# A minibinder against the nucleoid-associated protein D9V79_01470

The binder covered a largely hydrophobic surface of the nucleoid-associated protein D9V79_01470, formed by a helix near the start of the target's sequence and another near its end. Isoleucines were plentiful there, with lysines along the edges. The binder, 82 residues long, met this surface mainly with its first and third helices.

Target sequence: MFNINNIQDLIQKAHMVQEDIQKIQNKIDNIEVTGESGAGMIKITINGAYHCKHVEINTHITQDKKKMLEDLIAAAFTDASRRIQEEKKKKINNIAKNIAFPNTETNPVK

Starting binder: SLLMRMTMALVKQVLNLSKQLNEIAGKIDPEEFLRKAITVMETEDDEEKMMEKLAEVLEEQIEKLMEMVKKVMEQLEKEENN

Co-folded model of the target and the binder:
Amino acid sequence: MFNINNIQDLIQKAHMVQEDIQKIQNKIDNIEVTGESGAGMIKITINGAYHCKHVEINTHITQDKKKMLEDLIAAAFTDASRRIQEEKKKKINNIAKNIAFPNTETNPVK
Amino acid sequence: SLLMRMTMALVKQVLNLSKQLNEIAGKIDPEEFLRKAITVMETEDDEEKMMEKLAEVLEEQIEKLMEMVKKVMEQLEKEENN
Repeated sequence: MFNINNIQDLIQKAHMVQEDIQKIQNKIDNIEVTGESGAGMIKITINGAYHCKHVEINTHITQDKKKMLEDLIAAAFTDASRRIQEEKKKKINNIAKNIAFPNTETNPVK
Repeated sequence: SLLMRMTMALVKQVLNLSKQLNEIAGKIDPEEFLRKAITVMETEDDEEKMMEKLAEVLEEQIEKLMEMVKKVMEQLEKEENN
């Protein structure tokens, strides 16, 4: 007999799945990469949520070269942004490849 | 009815969860779940029987989601320990 208790049990299970998916997404967002420019003069570290965690400037640049420094910082961030997109995609593909699931193998999605 | 509204809301939630997990693991078929649910709604005239069959479809999909989430979490823990 179908009743409100049957549906409430399924709702609770769906809530548990939702919480676990959030934990998985948080772990993916915590992946960090370091983008670089100027052969390592500028290093910018970001995570999968695009939070900047660290900026390293390994050079002494005078005021008359301020534009060069600004350009190097922008390039380092661009490199970091590319790397995090690649690293997240690689992580997701690795998860999908390493999970055994008794179903068809004809076309893994990605 | 209240029960039918709760059931329809759960179908929508499970579809959304299926899409999210499929983006992560690629081993869940959200469209297959949706097609099964729609087939039940189109072929069952009796509201109570429809809800029973929808609950079966929902339970099956939720169990698939629970199993897949467990596997993804285990894989992530294994990579952290390496």

Every structure and binding outcome here was computed, and none was measured. Each round applied swaps to the binder that was best so far, called the reference.

Round 1. The first swaps were p.Gln13His+p.Glu23Ala+p.Glu56Pro. Gln13 hydrogen-bonded to target Gln18, Glu23 grazed target Ile92, and Glu56 had no lasting contact. Under these swaps, predicted affinity held steady, and the starting design remained the reference. His13 kept the hydrogen bond and added packing on target Ala14, while binder Glu63 lost its salt bridge to target Lys13.

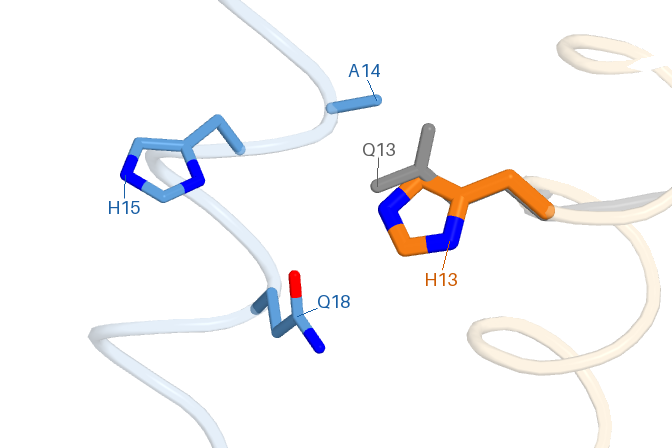
The p.Gln13His swap beside target Ala14, His15 and Gln18, with the old side chain gray, the new one orange and target residues blue. Only one of the repeated predictions is pictured each time, with dashes for its possible hydrogen bonds; only those that persist from model to model count as bonds in the text.

Round 2. In p.Leu3Asn+p.Thr7Asn+p.Leu58Ala, Leu3 had rested on target Asn3 and Ile4, Thr7 had brushed target Phe2 and Ile7, and Leu58 had skimmed target Leu10. The mutant was expected to bind just as the reference did, and was set aside. Both asparagines made only faint contact and Ala58 made no steady one, suggesting that these positions contributed little.

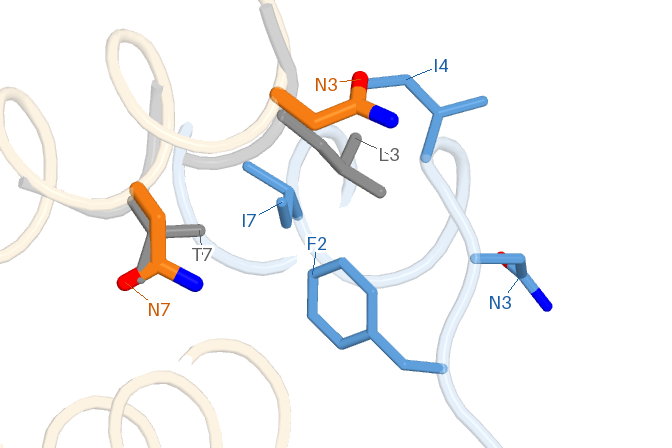
The p.Leu3Asn+p.Thr7Asn swaps near target Phe2, Asn3, Ile4 and Ile7.

Round 3. Next came p.Leu3Ile+p.Glu23Lys+p.Ala55Ser. Leu3 lay against target Asn3 and Ile4, Glu23 just reached target Ile92, and Ala55 sat on target Phe2. Relative to the reference, this design was predicted to bind about the same, and it was not kept. Ile3 met target Phe2 and Ile4, and Ser55 still met Phe2. Position 23 stayed marginal, perhaps explaining why reversing its charge was tolerated.

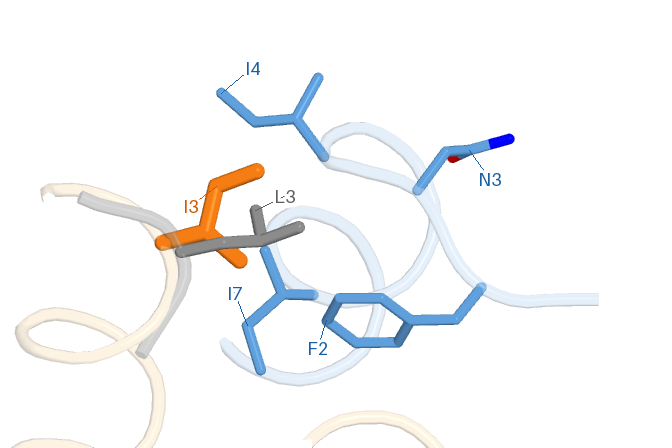
The p.Leu3Ile swap with target Phe2, Asn3, Ile4 and Ile7.

Round 4. This round tested p.Ala25Gly+p.Met73Asp+p.Glu79Gln. Ala25, in a loop, grazed target Ala96 and Ile99. In the third helix, Met73 lay on target Asp20 and Ile24, and Glu79 formed a salt bridge with target Lys91. With these swaps applied, modelled binding was enhanced, and this became the reference. Asp73 still touched target Ile24 and took over from binder Glu80 in pairing with target Lys27, while Gln79 packed on Lys91. Binder Ile24 also reached target Ile28, and binder Gln75 hydrogen-bonded to target Asn98. The relocated salt bridge or a more pliable glycine loop may have helped, but neither was isolated.

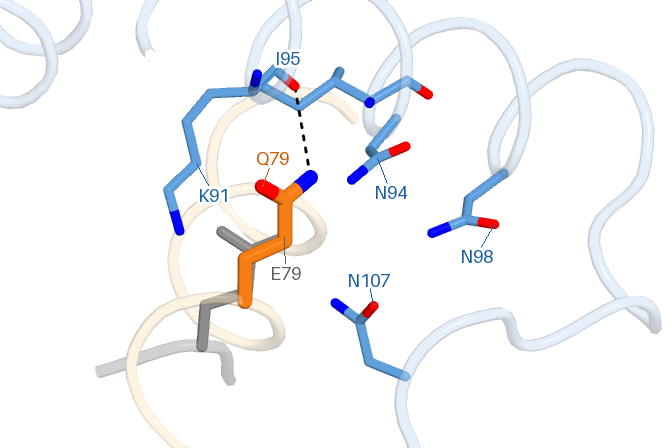
The p.Glu79Gln swap among target Lys91, Asn94, Ile95 and Asn98.

Round 5. The set p.Glu56Pro+p.Met66Glu+p.Glu80Ile changed the third helix. Met66 packed against target Lys13 and Val17, while neither glutamate had a steady partner. Under these swaps, computed affinity went up, and all three were carried forward. Glu66 only brushed its old neighbors, Ile80 grazed target Lys27 and Lys91, and binder Glu77 settled against Lys27. An acid near Lys13 might have been favorable, but the contacts did not clearly explain the gain.

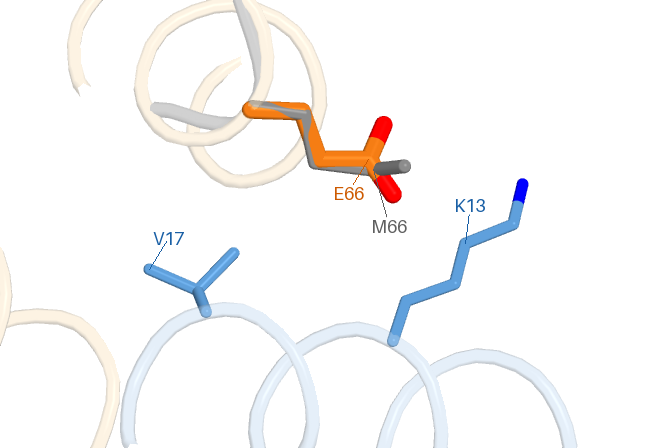
The p.Met66Glu swap beside target Lys13 and Val17.

Round 6. In p.Gln13His+p.Glu23Ala+p.Gln75Glu, Gln13 had hydrogen-bonded to target Gln18, Glu23 had skimmed target Ile92, and Gln75 had lain on target Ile95 and Asn98, hydrogen-bonding to the latter. The mutant was predicted to bind as avidly as the reference, which stayed in place. His13 and Glu75 preserved both hydrogen bonds, so they seemed to be fair substitutes for glutamine.

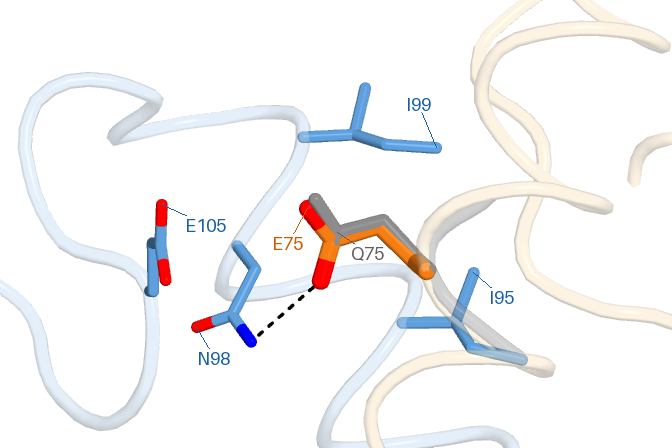
The p.Gln75Glu swap with target Ile95, Asn98, Ile99 and Glu105.

Round 7. The swaps p.Ile62Pro+p.Leu65Thr+p.Glu66Gln fell in the middle of the third helix. Ile62 covered target Leu10 and Lys13, Leu65 covered target Val17, and Glu66 lightly touched Lys13 and Val17. Relative to the reference, this design was predicted to bind far worse, and it was dropped. No reliable bound arrangement emerged. Proline may have kinked the helix where it met the target, and threonine offered less hydrophobic surface, though their effects could not be separated.

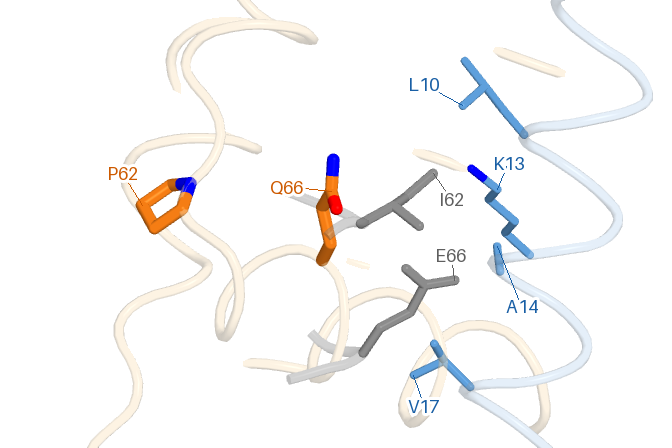
The p.Ile62Pro+p.Glu66Gln swaps, laid onto the earlier design's pose, near target Leu10, Lys13, Ala14 and Val17.

Round 8. Three leucines changed in p.Leu3Pro+p.Leu17Phe+p.Leu76Gly. On the target, Leu3 touched Asn3, Ile4 and Ile7; Leu17 nestled among Ala14, Val17, Gln18 and Ile21; and Leu76 covered Lys27, Ile28 and Ile95. With these swaps applied, predicted binding was reduced, so the reference stood. Pro3 kept only Ile4, Phe17 lost Val17, and Gly76 scarcely reached Ile95. Thinner hydrophobic packing was a plausible cause, and glycine may also have loosened the helix.

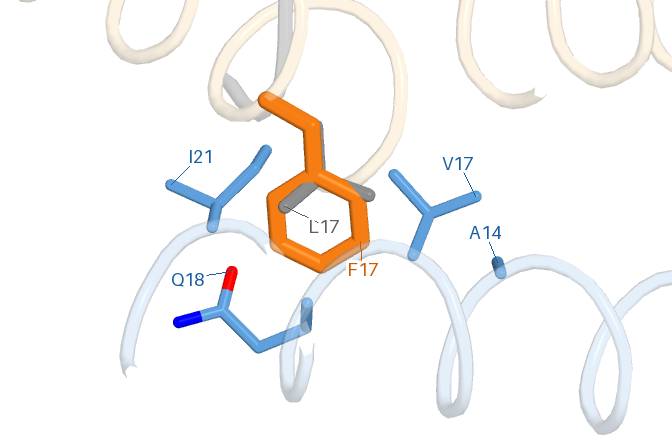
The p.Leu17Phe swap among target Ala14, Val17, Gln18 and Ile21.

Round 9. Next was p.Glu52Lys+p.Gln75Glu+p.Gln79Glu. Glu52 brushed target Met1 and Phe2, Gln75 engaged target Ile95 and Asn98, and Gln79 lay on target Lys91, hydrogen-bonding to its backbone. Under these swaps, modelled affinity was unchanged, as was the reference. Lys52 stayed peripheral, Glu75 kept its partners, and Glu79 added a hydrogen bond to target Asn94. Acid and amide appeared similarly suited to this polar edge.

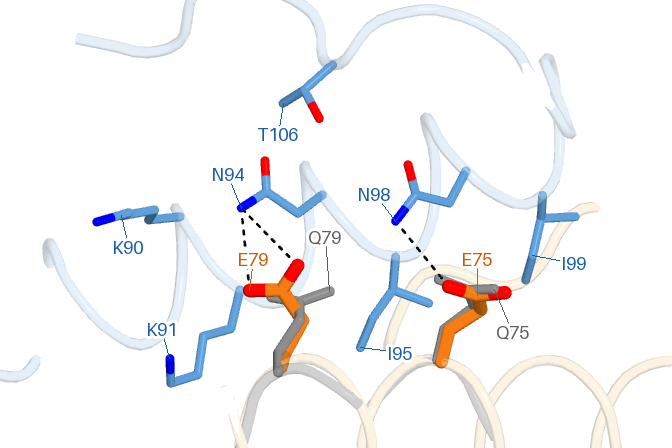
The p.Gln79Glu+p.Gln75Glu swaps near target Lys91, Asn94, Ile95 and Asn98.

Round 10. In p.Lys27Phe+p.Ala55Ile+p.Asn82Thr, the binder's loop residue Lys27 had leaned on target Ile99, Ala55 had touched target Phe2, and the terminal Asn82 had no regular partner. The mutant was expected to match the reference, and was not adopted. Phe27 spread over target Ile95, Ala96 and Ile99, and Ile55 shifted to target Ile7 and Leu10. Lost packing on target Ile21 and Ile28 may have offset these additions.

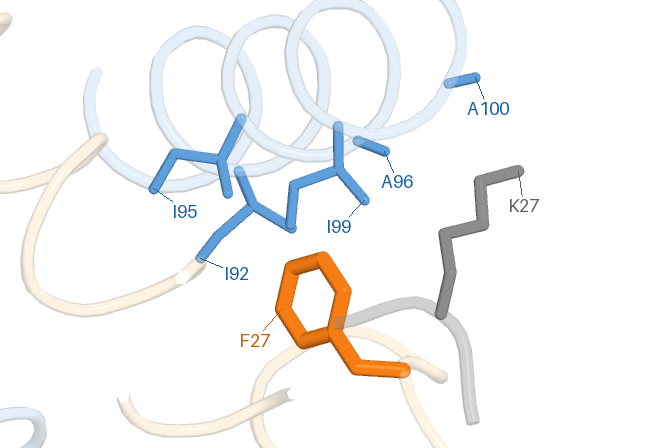
The p.Lys27Phe swap by target Ile95, Ala96 and Ile99.

Round 11. This round tried p.Ile24Phe+p.Val72Ile+p.Glu77His. Binder Ile24 met target Ile24 and Ile28, Val72 met target Ile24 and Ile95, and Glu77 was salt-bridged to target Lys27. Relative to the reference, the variant was computed to bind about equally well, and it was left behind. Phe24 and Ile72 retained their hydrophobic partners, with Phe24 also reaching target Gln25. His77 lost the salt bridge, which therefore looked dispensable.

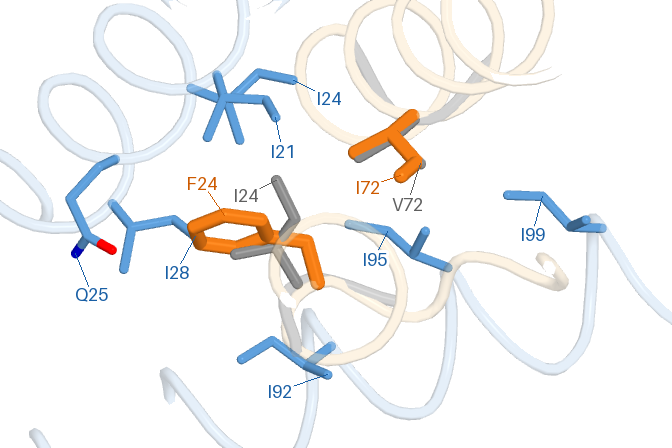
The p.Ile24Phe+p.Val72Ile swaps among target Ile24, Gln25, Ile28 and Ile95.

Round 12. The swaps were p.Leu10Asn+p.Leu21Ile+p.Ile62Leu. Binder Leu10 lay on target Leu10 and Ile11, Leu21 on target Ile21, and Ile62 on target Leu10 and Lys13. With these applied, binding was expected to be maintained, and the reference was retained. Each replacement kept its partners, while Asn10 added target Ile7 and Leu62 added target Ala14. Position 10 apparently did not require a hydrophobic side chain.

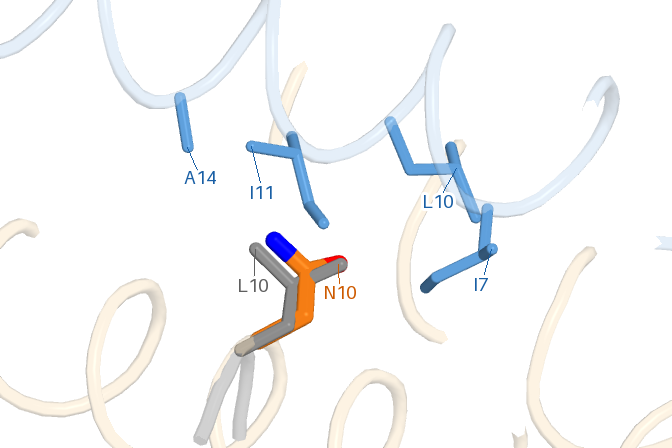
The p.Leu10Asn swap with target Ile7, Leu10, Ile11 and Ala14.

Round 13. In p.Leu21Met+p.Glu52Leu+p.Ala55Asn, Leu21 had rested on target Ile21, Glu52 had grazed target Met1 and Phe2, and Ala55 had sat on Phe2. Under these swaps, predicted affinity held level, and none was kept. Met21 still covered Ile21, Leu52 lost steady contact, and Asn55 only skimmed target Asn6 and Leu10. Their hold on the target's N-terminal tip seemed to matter little.

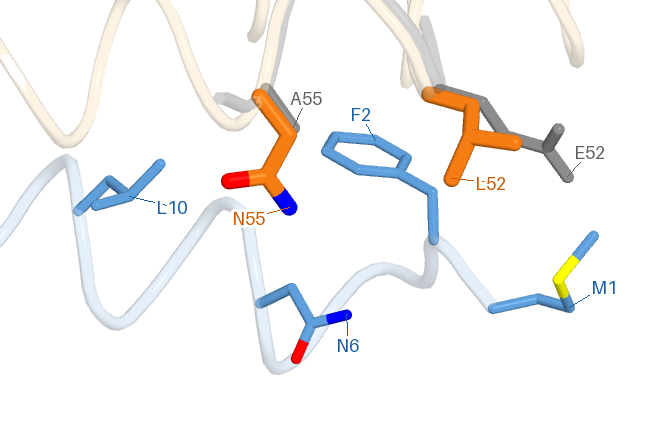
The p.Ala55Asn+p.Glu52Leu swaps near target Met1, Phe2, Asn6 and Leu10.

Round 14. Next came p.Glu23Arg+p.Leu58Phe+p.Val72Phe. Glu23 and Leu58 lightly touched target Ile92 and Leu10 respectively, and Val72 packed against target Ile24 and Ile95. The mutant was predicted to bind less avidly than the reference, and was discarded. Arg23 lost contact, Phe58 settled on Leu10, and Phe72 additionally reached target Ile99. However, the binder's first helix lost packing on target Ile21, Ile24 and Ile28, suggesting that the bulky rings had wedged it away.

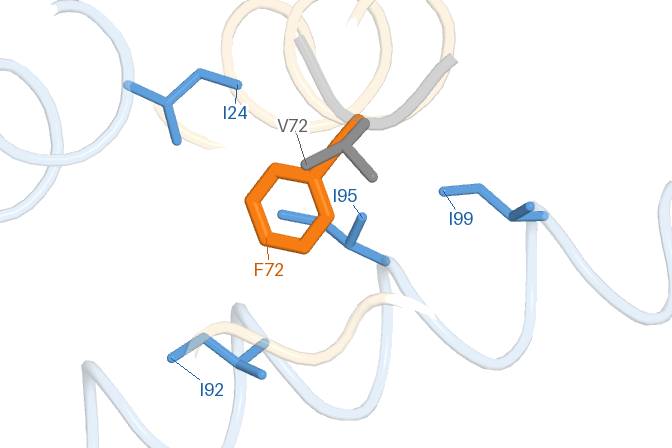
The p.Val72Phe swap among target Ile24, Ile92, Ile95 and Ile99.

Round 15. The set was p.Gly25Ala+p.Gln75Glu+p.Glu77Lys. Gly25 skimmed target Ile92, Ile95, Ala96 and Ile99, Gln75 engaged target Ile95 and Asn98, and Glu77 paired with target Lys27. Relative to the reference, this design was predicted to bind worse, and it went no further. Glu75 kept its contacts, but Lys77 put a positive charge beside target Lys27. With Ala25 restored, binder Ile24 also came off target Ile24 and Ile28. Repulsion, a less accommodating loop, or both could have been responsible.

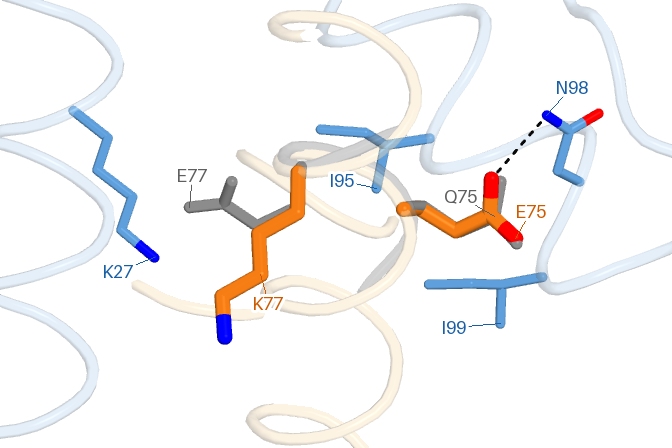
The p.Gln75Glu+p.Glu77Lys swaps with target Lys27, Ile95, Asn98 and Ile99.

Round 16. In p.Leu10Pro+p.Gln75Glu+p.Glu77Val, binder Leu10 had covered target Leu10 and Ile11, Gln75 had met target Ile95 and Asn98, and Glu77 had bridged to target Lys27. With these swaps applied, modelled binding was preserved, leaving the reference as it was. Pro10 had no lasting contact, Val77 only grazed Lys27, and Glu75 kept its partners but sat near the like-charged target Glu105. The contacts did not explain why these losses were tolerated.

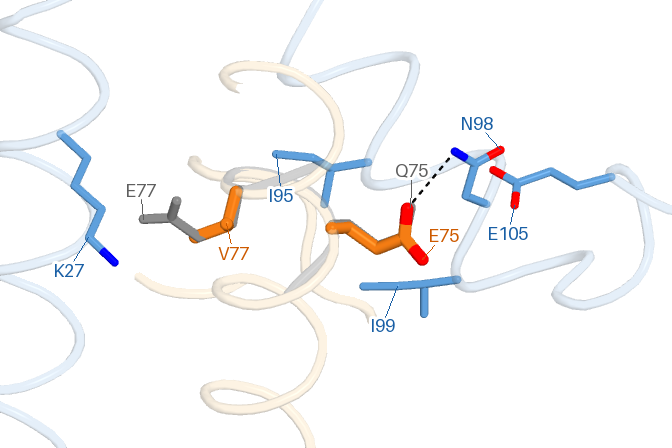
The p.Gln75Glu+p.Glu77Val swaps near target Lys27, Ile95, Asn98 and Glu105.

Round 17. This round tested p.Ile24Leu+p.Leu76Glu+p.Gln79Glu. Binder Ile24 touched target Ile24 and Ile28, Leu76 covered target Lys27, Ile28 and Ile95, and Gln79 engaged target Lys91. Under these swaps, computed affinity went down, and the reference held. Glu76 gained a salt bridge to Lys27 and Glu79 a hydrogen bond to target Asn94, but both Leu24 and Glu76 lost Ile28. Uncovering that isoleucine and placing a charge among hydrophobic residues likely outweighed the polar gains.

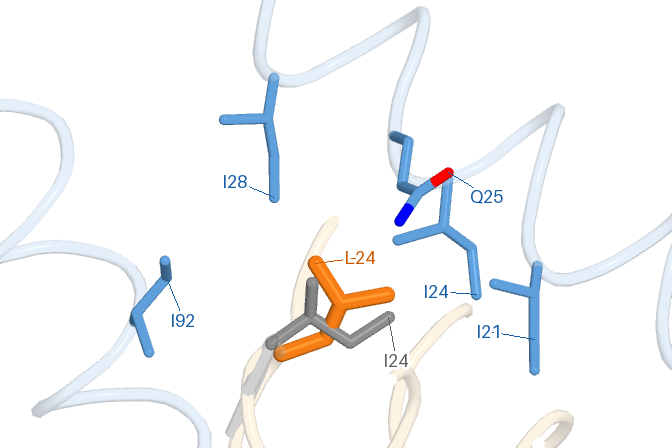
The p.Ile24Leu swap with target Ile21, Ile24, Gln25 and Ile28.

Round 18. In p.Lys27Leu+p.Glu59Leu+p.Lys71Arg, binder Lys27 and Lys71 had both leaned on target Ile99, and Glu59 on target Leu10. The mutant was expected to bind much as the reference did, and did not replace it. All three kept their partners, while Leu27 added target Ala100 and Arg71 hydrogen-bonded to the backbone of Ile99. These additions apparently offered little net benefit.

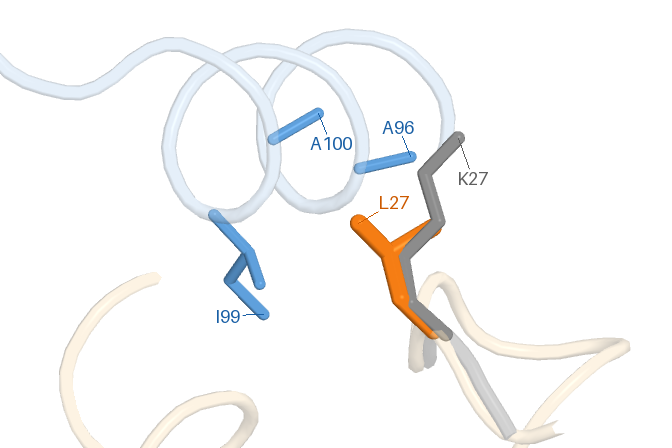
The p.Lys27Leu swap beside target Ala96, Ile99 and Ala100.

The best design overall came from round 5 and carried p.Ala25Gly+p.Glu56Pro+p.Met66Glu+p.Met73Asp+p.Glu79Gln+p.Glu80Ile. Its interface was modelled with confidence, and it was predicted to bind better than the start.

Final binder: SLLMRMTMALVKQVLNLSKQLNEIGGKIDPEEFLRKAITVMETEDDEEKMMEKLAPVLEEQIEKLEEMVKKVDEQLEKQINN

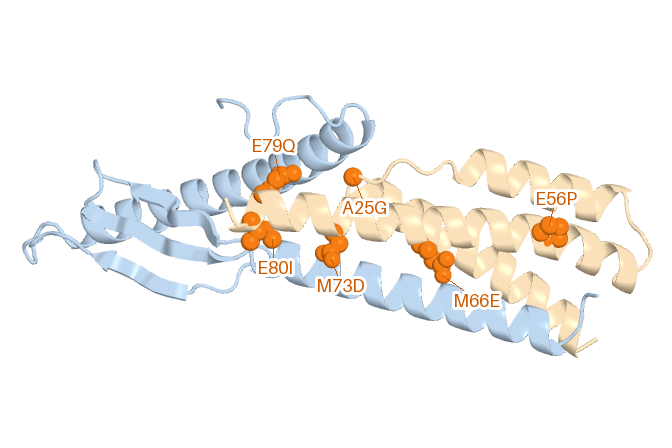
The whole final complex, with the target pale blue, the binder pale orange and side chains that differ from the start as orange spheres.

Because swaps always came in groups, the lessons for single positions remained inferences. The predictions favored hydrophobic cover over target Val17, Ile21, Ile24, Ile28 and Ile95. On the binder, that meant leucine at 17, 65 and 76, isoleucine or leucine at 62, leucine, isoleucine or methionine at 21, isoleucine or phenylalanine at 24, and valine or isoleucine at 72, with glycine in the loop at 25.

Along the edges, the favored design placed binder Asp73 by target Lys27 and Glu66 near target Lys13. Hydrogen-bonding side chains suited binder positions 13, 75 and 79, facing target Gln18, Asn98 and Lys91. Position 77 tolerated acidic or neutral residues, and positions 3, 10, 27, 52 and 55 accepted varied chemistry.

The predictions argued for avoiding proline at binder position 62 alongside threonine at 65, glycine or glutamate at 76, paired phenylalanines at 58 and 72, and lysine at 77 alongside alanine at 25. Above all, they favored keeping the central isoleucines of the target covered over adding contacts at the rim.